The target is a bacterial HIT domain-containing protein.

Target sequence: MSSVFTKIINGELPGRFVYRDDAVVVFLTIEPLRYGHVLVVPVEEVDKWTDLDPRIWGRVNEVAQNVGRAVIEAFGSSRAGYIIAGFDVPHAHIHVFPTDRMSEYDFANQMAADATDPAKMDEAAEKIRAALGTDENGRPH

Starting minibinder: MTYKEEEKLLKRNFRRRYREIEEEARKTGDIAKGKQLLWELKYSFNGEAEELFKRKLAEEARRR

The predicted pose of the binder on its target:
Amino acid sequence: MSSVFTKIINGELPGRFVYRDDAVVVFLTIEPLRYGHVLVVPVEEVDKWTDLDPRIWGRVNEVAQNVGRAVIEAFGSSRAGYIIAGFDVPHAHIHVFPTDRMSEYDFANQMAADATDPAKMDEAAEKIRAALGTDENGRPH
Amino acid sequence: MTYKEEEKLLKRNFRRRYREIEEEARKTGDIAKGKQLLWELKYSFNGEAEELFKRKLAEEARRR
């Protein structure tokens, strides 16, 4: 059974993409710690990041670094956060988000799926795409 | 119906389906399937909320 992230990648479920290539996709999480919180996800469906092919793992992190710079630019935060957890969706992914304090590293404070503002979600995606130079589908110009 | 009324209905349906999935997972003990279905529901809801919001924007643009 395909993971929820594979279904998003394949267009079976909706997502707000900010970056994509043949190996890696980046889209907004729908329960963000802050607006601008994205998931950096390898197209290859592997449960644990420790089991990823080293070349794919390297590419995932190159993309995560670029996205981290983009969220800082887009949101004016002092830092970009980087978290790997992986207890809910068995498809390796990195959480990247704009952040200014340690207390924001707490999933207990995430926005619920039905509490996010679509206007702010759209704005967040647009700002990150602008900083990355990608189109509405996350493809580089 | 108004945007606010449609949004309220959409959220109510989402919360009902959420609890139904949780209850089924508890009954069957299939926690992994339950988590999968909840994440699918959350992403589907987010897409529906976005589409509803886009319809509101389009209606406002047509009004001058």

All structures and binding effects here are computed, not measured, and may be mistaken.

## Step 1

Problem: The template, the best design so far, is initially the starting binder. What does R15A+Q36E+E40L+S44G do to it?

Solution: Predicted binding is sharply reduced, and no reliable pose emerges. In the template, R15 and E40 form salt bridges with target D114 and K7, and Q36 hydrogen-bonds to the backbone of target S2. Alanine and leucine cannot make those charge pairs, and glycine may loosen the helix.

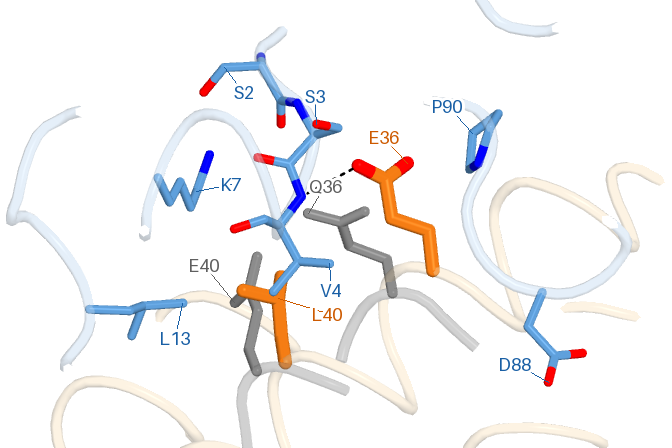
Q36E and E40L near target S2, V4 and K7, with old side chains gray, new ones orange and target residues blue. Each close-up shows one of several predicted models, with close polar atoms joined by dashes; a bond that most other predictions lack is treated as absent in the text.

## Step 2

Problem: How does W39R+K42Y+E50M fare?

Solution: It is expected to hurt badly, leaving the placement uncertain. Arginine brings a charge to where W39 lies against target V4, I30 and V89. The other swaps give up the salt bridges from K42 to target E31 and from E50 to target R16.

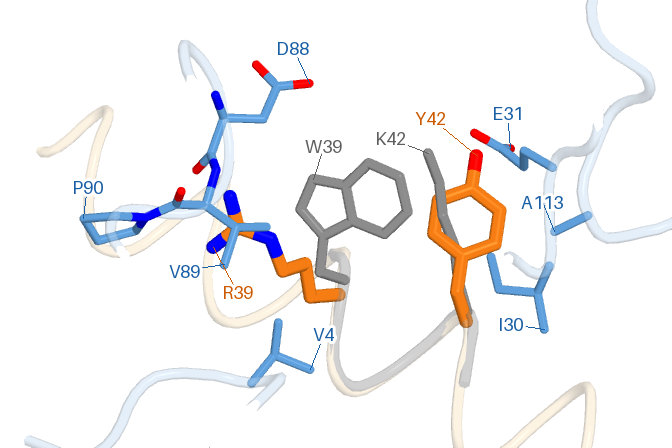
W39R and K42Y, overlaid on the template's pose, near target V4, I30 and E31.

## Step 3

Problem: What follows from E40T+A49L+E50D?

Solution: Predicted binding is reduced. L49 gains packing on target P118, and D50 still pairs with target R16. However, the short, neutral T40 reaches only target L13, losing V4 and K7, and binder Q36 drops its hydrogen bond. These losses probably outweigh the gain.

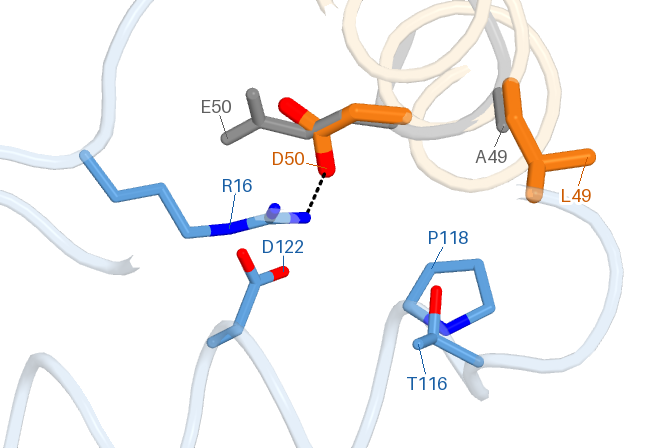
E50D and A49L beside target R16, P118 and D122.

## Step 4

Problem: What is the effect of F14H+W39Y+E40I+Y43L?

Solution: Predicted binding falls steeply, with no dependable pose. Y43 normally rests on a hydrophobic patch made of target I8, F27 and I30, which leucine may fill less well. The E40 salt bridge also goes, and positions 14 and 39 get smaller rings, so the cause is unresolved.

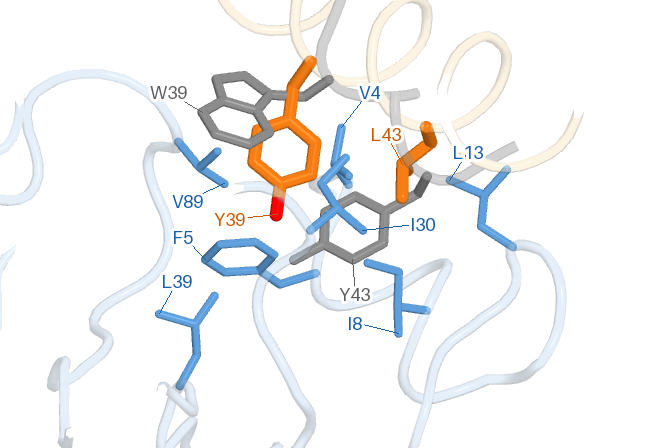
Y43L and W39Y among target V4, I8 and I30.

## Step 5

Problem: Does E40D+Y43N+G47M help or hurt?

Solution: It is expected to hurt greatly, and the binder cannot be placed reliably. Small, polar asparagine seems a poor substitute for a ring on the hydrophobic patch. D40 shortens the reach toward target K7, while M47 adds bulk near target P14.

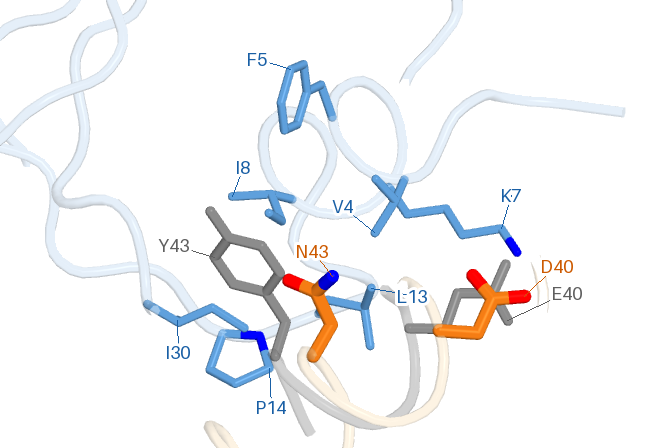
Y43N and E40D near target K7, I8 and I30.

## Step 6

Problem: How does F14Q+E40V+E50R compare with the template?

Solution: Predicted binding is reduced. V40 keeps the packing but cannot pair with target K7, and Q14 only grazes target D114. Position 50 lies between opposite target charges, so arginine gains a salt bridge to D122 but probably repels R16. Binder Q36 and K42 also lose packing.

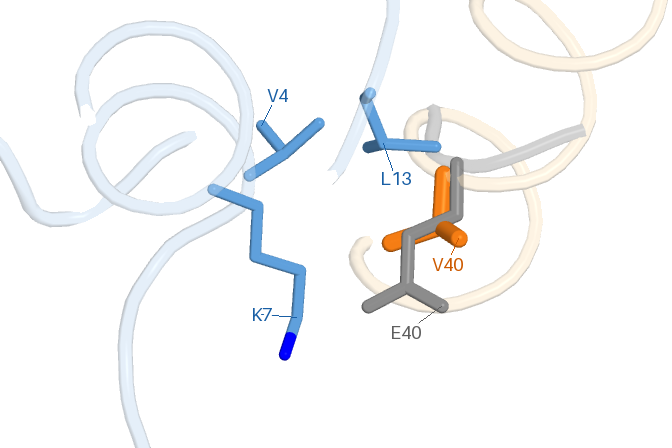
E40V beside target V4, K7 and L13.

## Step 7

Problem: What happens with W39N+Y43W+N46Q+F53S?

Solution: Predicted binding is improved, and this becomes the template. The larger ring of W43 adds target V4 and T29 to the patch tyrosine covered. The longer Q46 keeps the hydrogen bond to target R16 and adds others to T116 and the A113 backbone. N39 trades much of tryptophan's packing for a hydrogen bond to target D88, and S53 keeps target P118 but loses A119.

Binder K35 loses its salt bridge, and E40 its contact with target V4. The gains at 43 and 46 plausibly outweigh the losses, though no swap is tested alone.

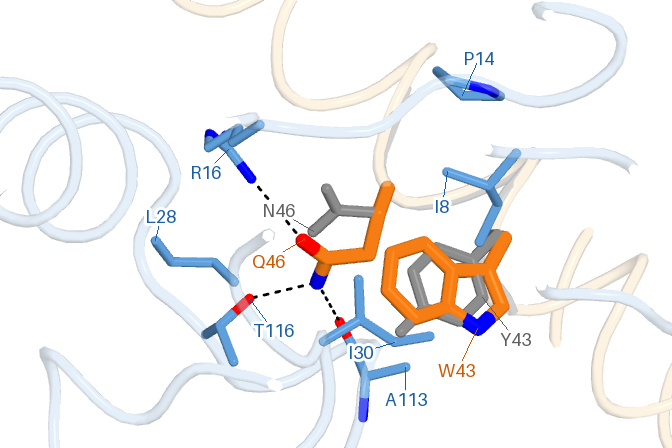
Y43W and N46Q among target I8, R16, I30, A113 and T116.

## Step 8

Problem: What does F14L+E40D+S44Q do?

Solution: It is expected to hurt. D40 still pairs with target K7, and Q44 stays marginal, like the serine it replaces. L14 only brushes target D114, and binder R15 loses its salt bridge there, hinting that the F14 ring supports this region. The N39 hydrogen bond also disappears.

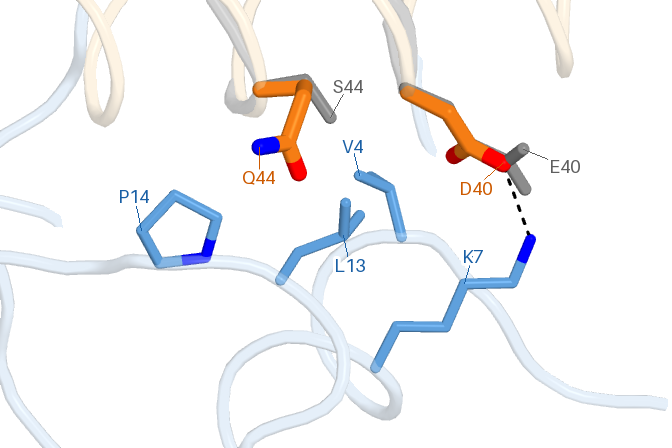
E40D and S44Q near target K7, L13 and P14.

## Step 9

Problem: How does the template respond to F14D+R15L+E40A+A49S?

Solution: Predicted binding is greatly reduced, and no clear pose remains. The swaps remove the salt bridges to target D114 and K7. D14 also puts an acid where phenylalanine met D114, which is likely to be repulsive.

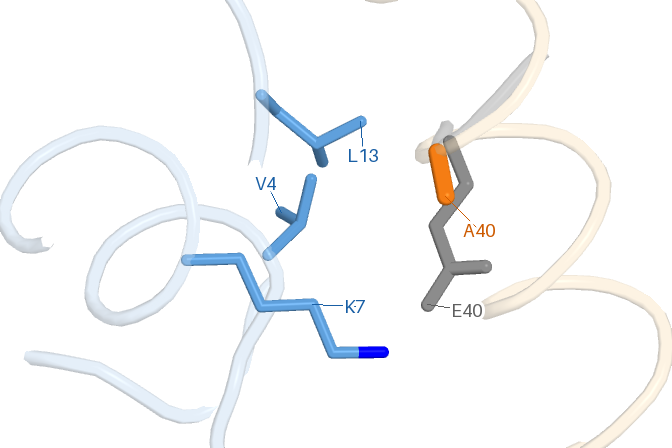
E40A near target V4, K7 and L13.

## Step 10

Problem: What comes of K11M+K42R+F45L+Q46E?

Solution: A large loss of binding is predicted, without a trustworthy pose. Methionine cannot make K11's hydrogen bond to the target D114 backbone, and glutamate lacks the donor Q46 offers to the target A113 backbone. L45 also removes a ring from these two target residues, while R42 preserves its charge.

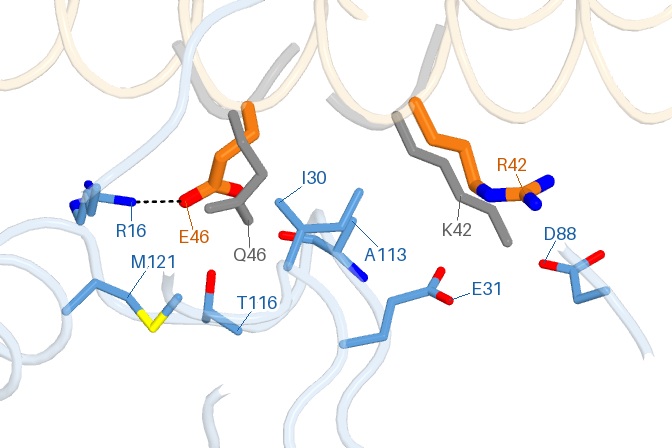
Q46E and K42R near target R16, E31, A113 and T116.

## Step 11

Problem: How does F14S+F45Y+Q46A fare?

Solution: Predicted binding is reduced. A46 still touches target I30 but makes none of glutamine's hydrogen bonds. S14 loses target D114, and both Y45 and binder K42 lose target A113. A looser hold on this target loop is the likely explanation.

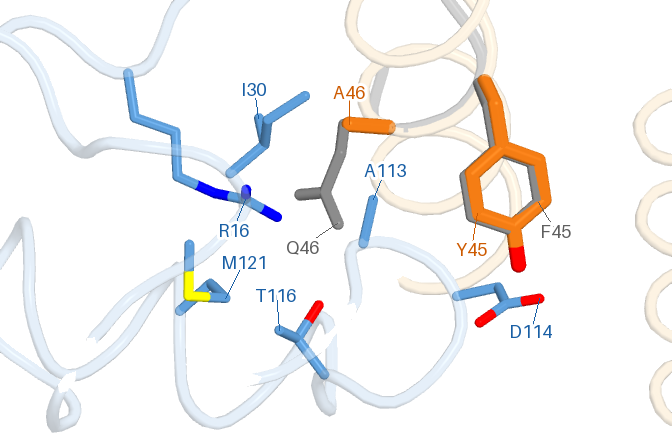
Q46A and F45Y near target R16, A113, D114 and T116.

## Step 12

Problem: What is the effect of Q36M+K42W+K54Q?

Solution: It is expected to hurt severely, and the pose becomes uncertain. Each swap removes a polar link: Q36 to the target S2 backbone, K42 to target E31, and K54 to target D122. Tryptophan may also be too bulky at 42.

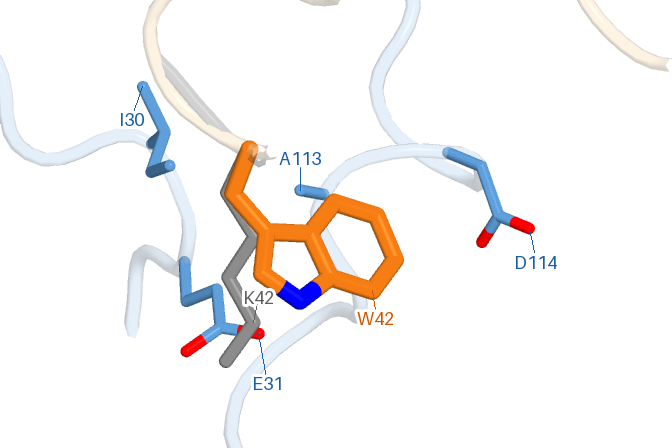
K42W among target I30, E31, A113 and D114.

## Step 13

Problem: What happens with K33L+E50A+K54R?

Solution: Predicted binding is improved, so these swaps join the template. By now E50 lies against target R16 without a salt bridge, and sits close to the like charge of target D122. Alanine plausibly relieves that repulsion at little cost. R54 keeps lysine's bridge to D122, although it approaches the positive R16. L33 just reaches target M1, where lysine had no lasting contact.

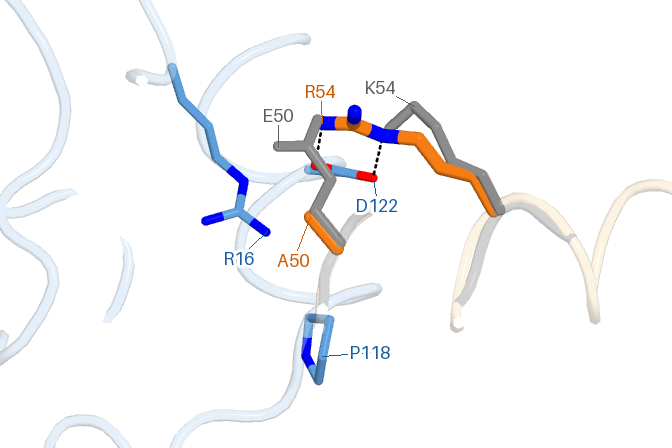
E50A and K54R beside target R16, P118 and D122.

## Step 14

Problem: Does K42R+W43F+S53A help or hurt?

Solution: It is expected to hurt. F43 gains target F5 but loses V4 and T29, so the smaller ring may cover the patch less well. Yet R42 keeps its salt bridge and adds target I30, A53 still meets target P118, and packing grows elsewhere. The contacts do not fully explain this result.

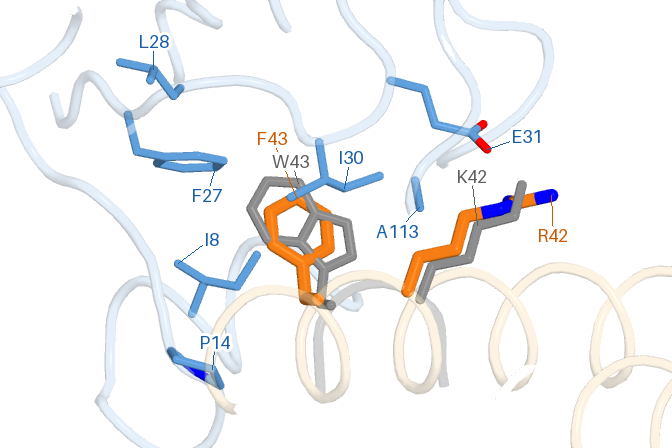
W43F and K42R near target I8, F27, I30 and E31.

## Step 15

Problem: What follows from K11R+F14E+L33I+L57I?

Solution: Predicted binding drops sharply. Neither R11 nor E14 holds target D114, binder R15 loses its salt bridge there, and binder F45 and N39 also lose contacts. E14 may repel D114 and help dislodge the first helix. The swaps at 33 and 57 affect only faint contacts.

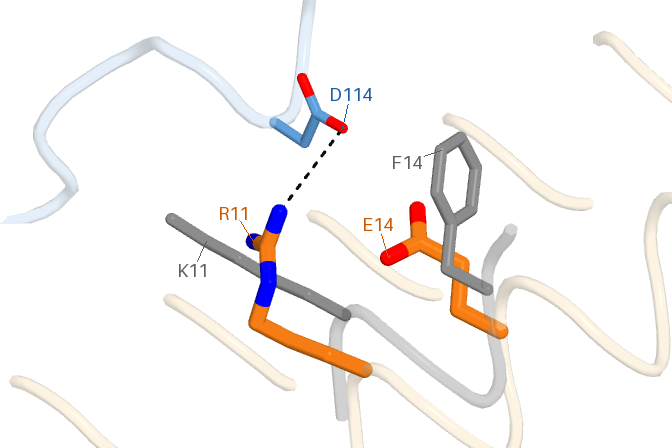
K11R and F14E beside target D114.

## Step 16

Problem: How does K11E+K42I+G47M+R54Y compare with the template?

Solution: Predicted binding is much reduced, with no reliable placement. Three positive side chains go, and with them the means to bond to the target D114 backbone and pair with target E31 and D122. M47 may also crowd target P14.

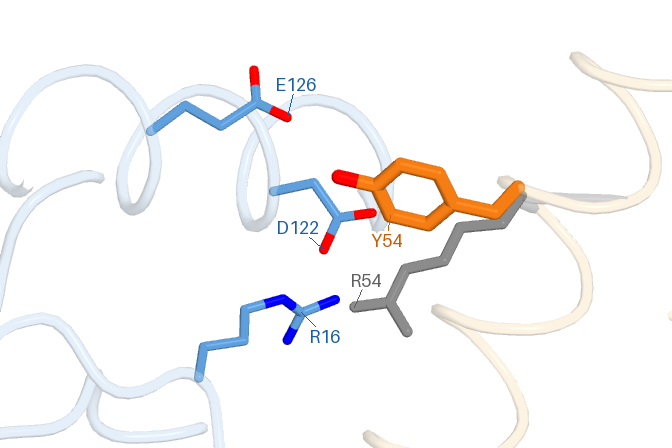
R54Y, overlaid on the template's pose, near target R16, D122 and E126.

## What the target favors

The best design combines steps 7 and 13, carrying K33L+W39N+Y43W+N46Q+E50A+F53S+K54R. Its modelled interface is confident, and its predicted binding is improved over the start.

Final sequence: MTYKEEEKLLKRNFRRRYREIEEEARKTGDIALGKQLLNELKWSFQGEAAELSRRKLAEEARRR

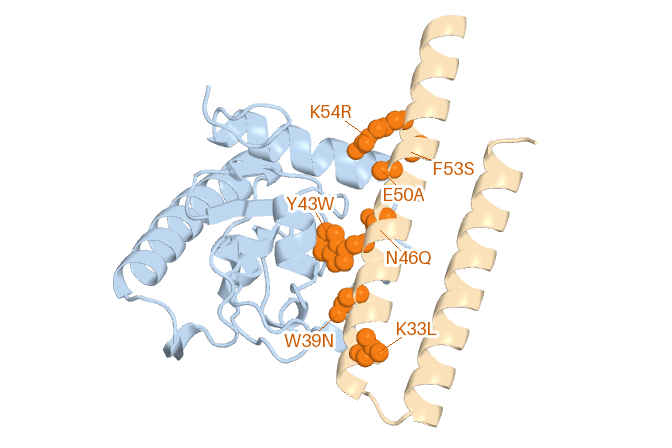
The final complex, with the target pale blue, the binder pale orange and the changed side chains as orange spheres.

Because swaps always come in groups, preferences at single positions are inferences. On the binder's second helix, the predictions favor a large aromatic at 43, tryptophan in the best design, over target V4, I8, F27, T29 and I30. They also favor glutamine at 46, bonding to target R16, T116 and A113. Around this center, Q36 and N39 supply hydrogen bonds, while E40, K42 and R54 pair with target K7, E31 and D122. Small side chains suffice at 50 and 53.

Target D114 is the other anchor, held by K11, F14 and R15 from the first helix and F45 from the second. The predictions argue against acids near D114, a smaller side chain at 43, and removing the charges at 40, 42 or 54. At 50, between target R16 and D122, they favor a small neutral residue over either charge.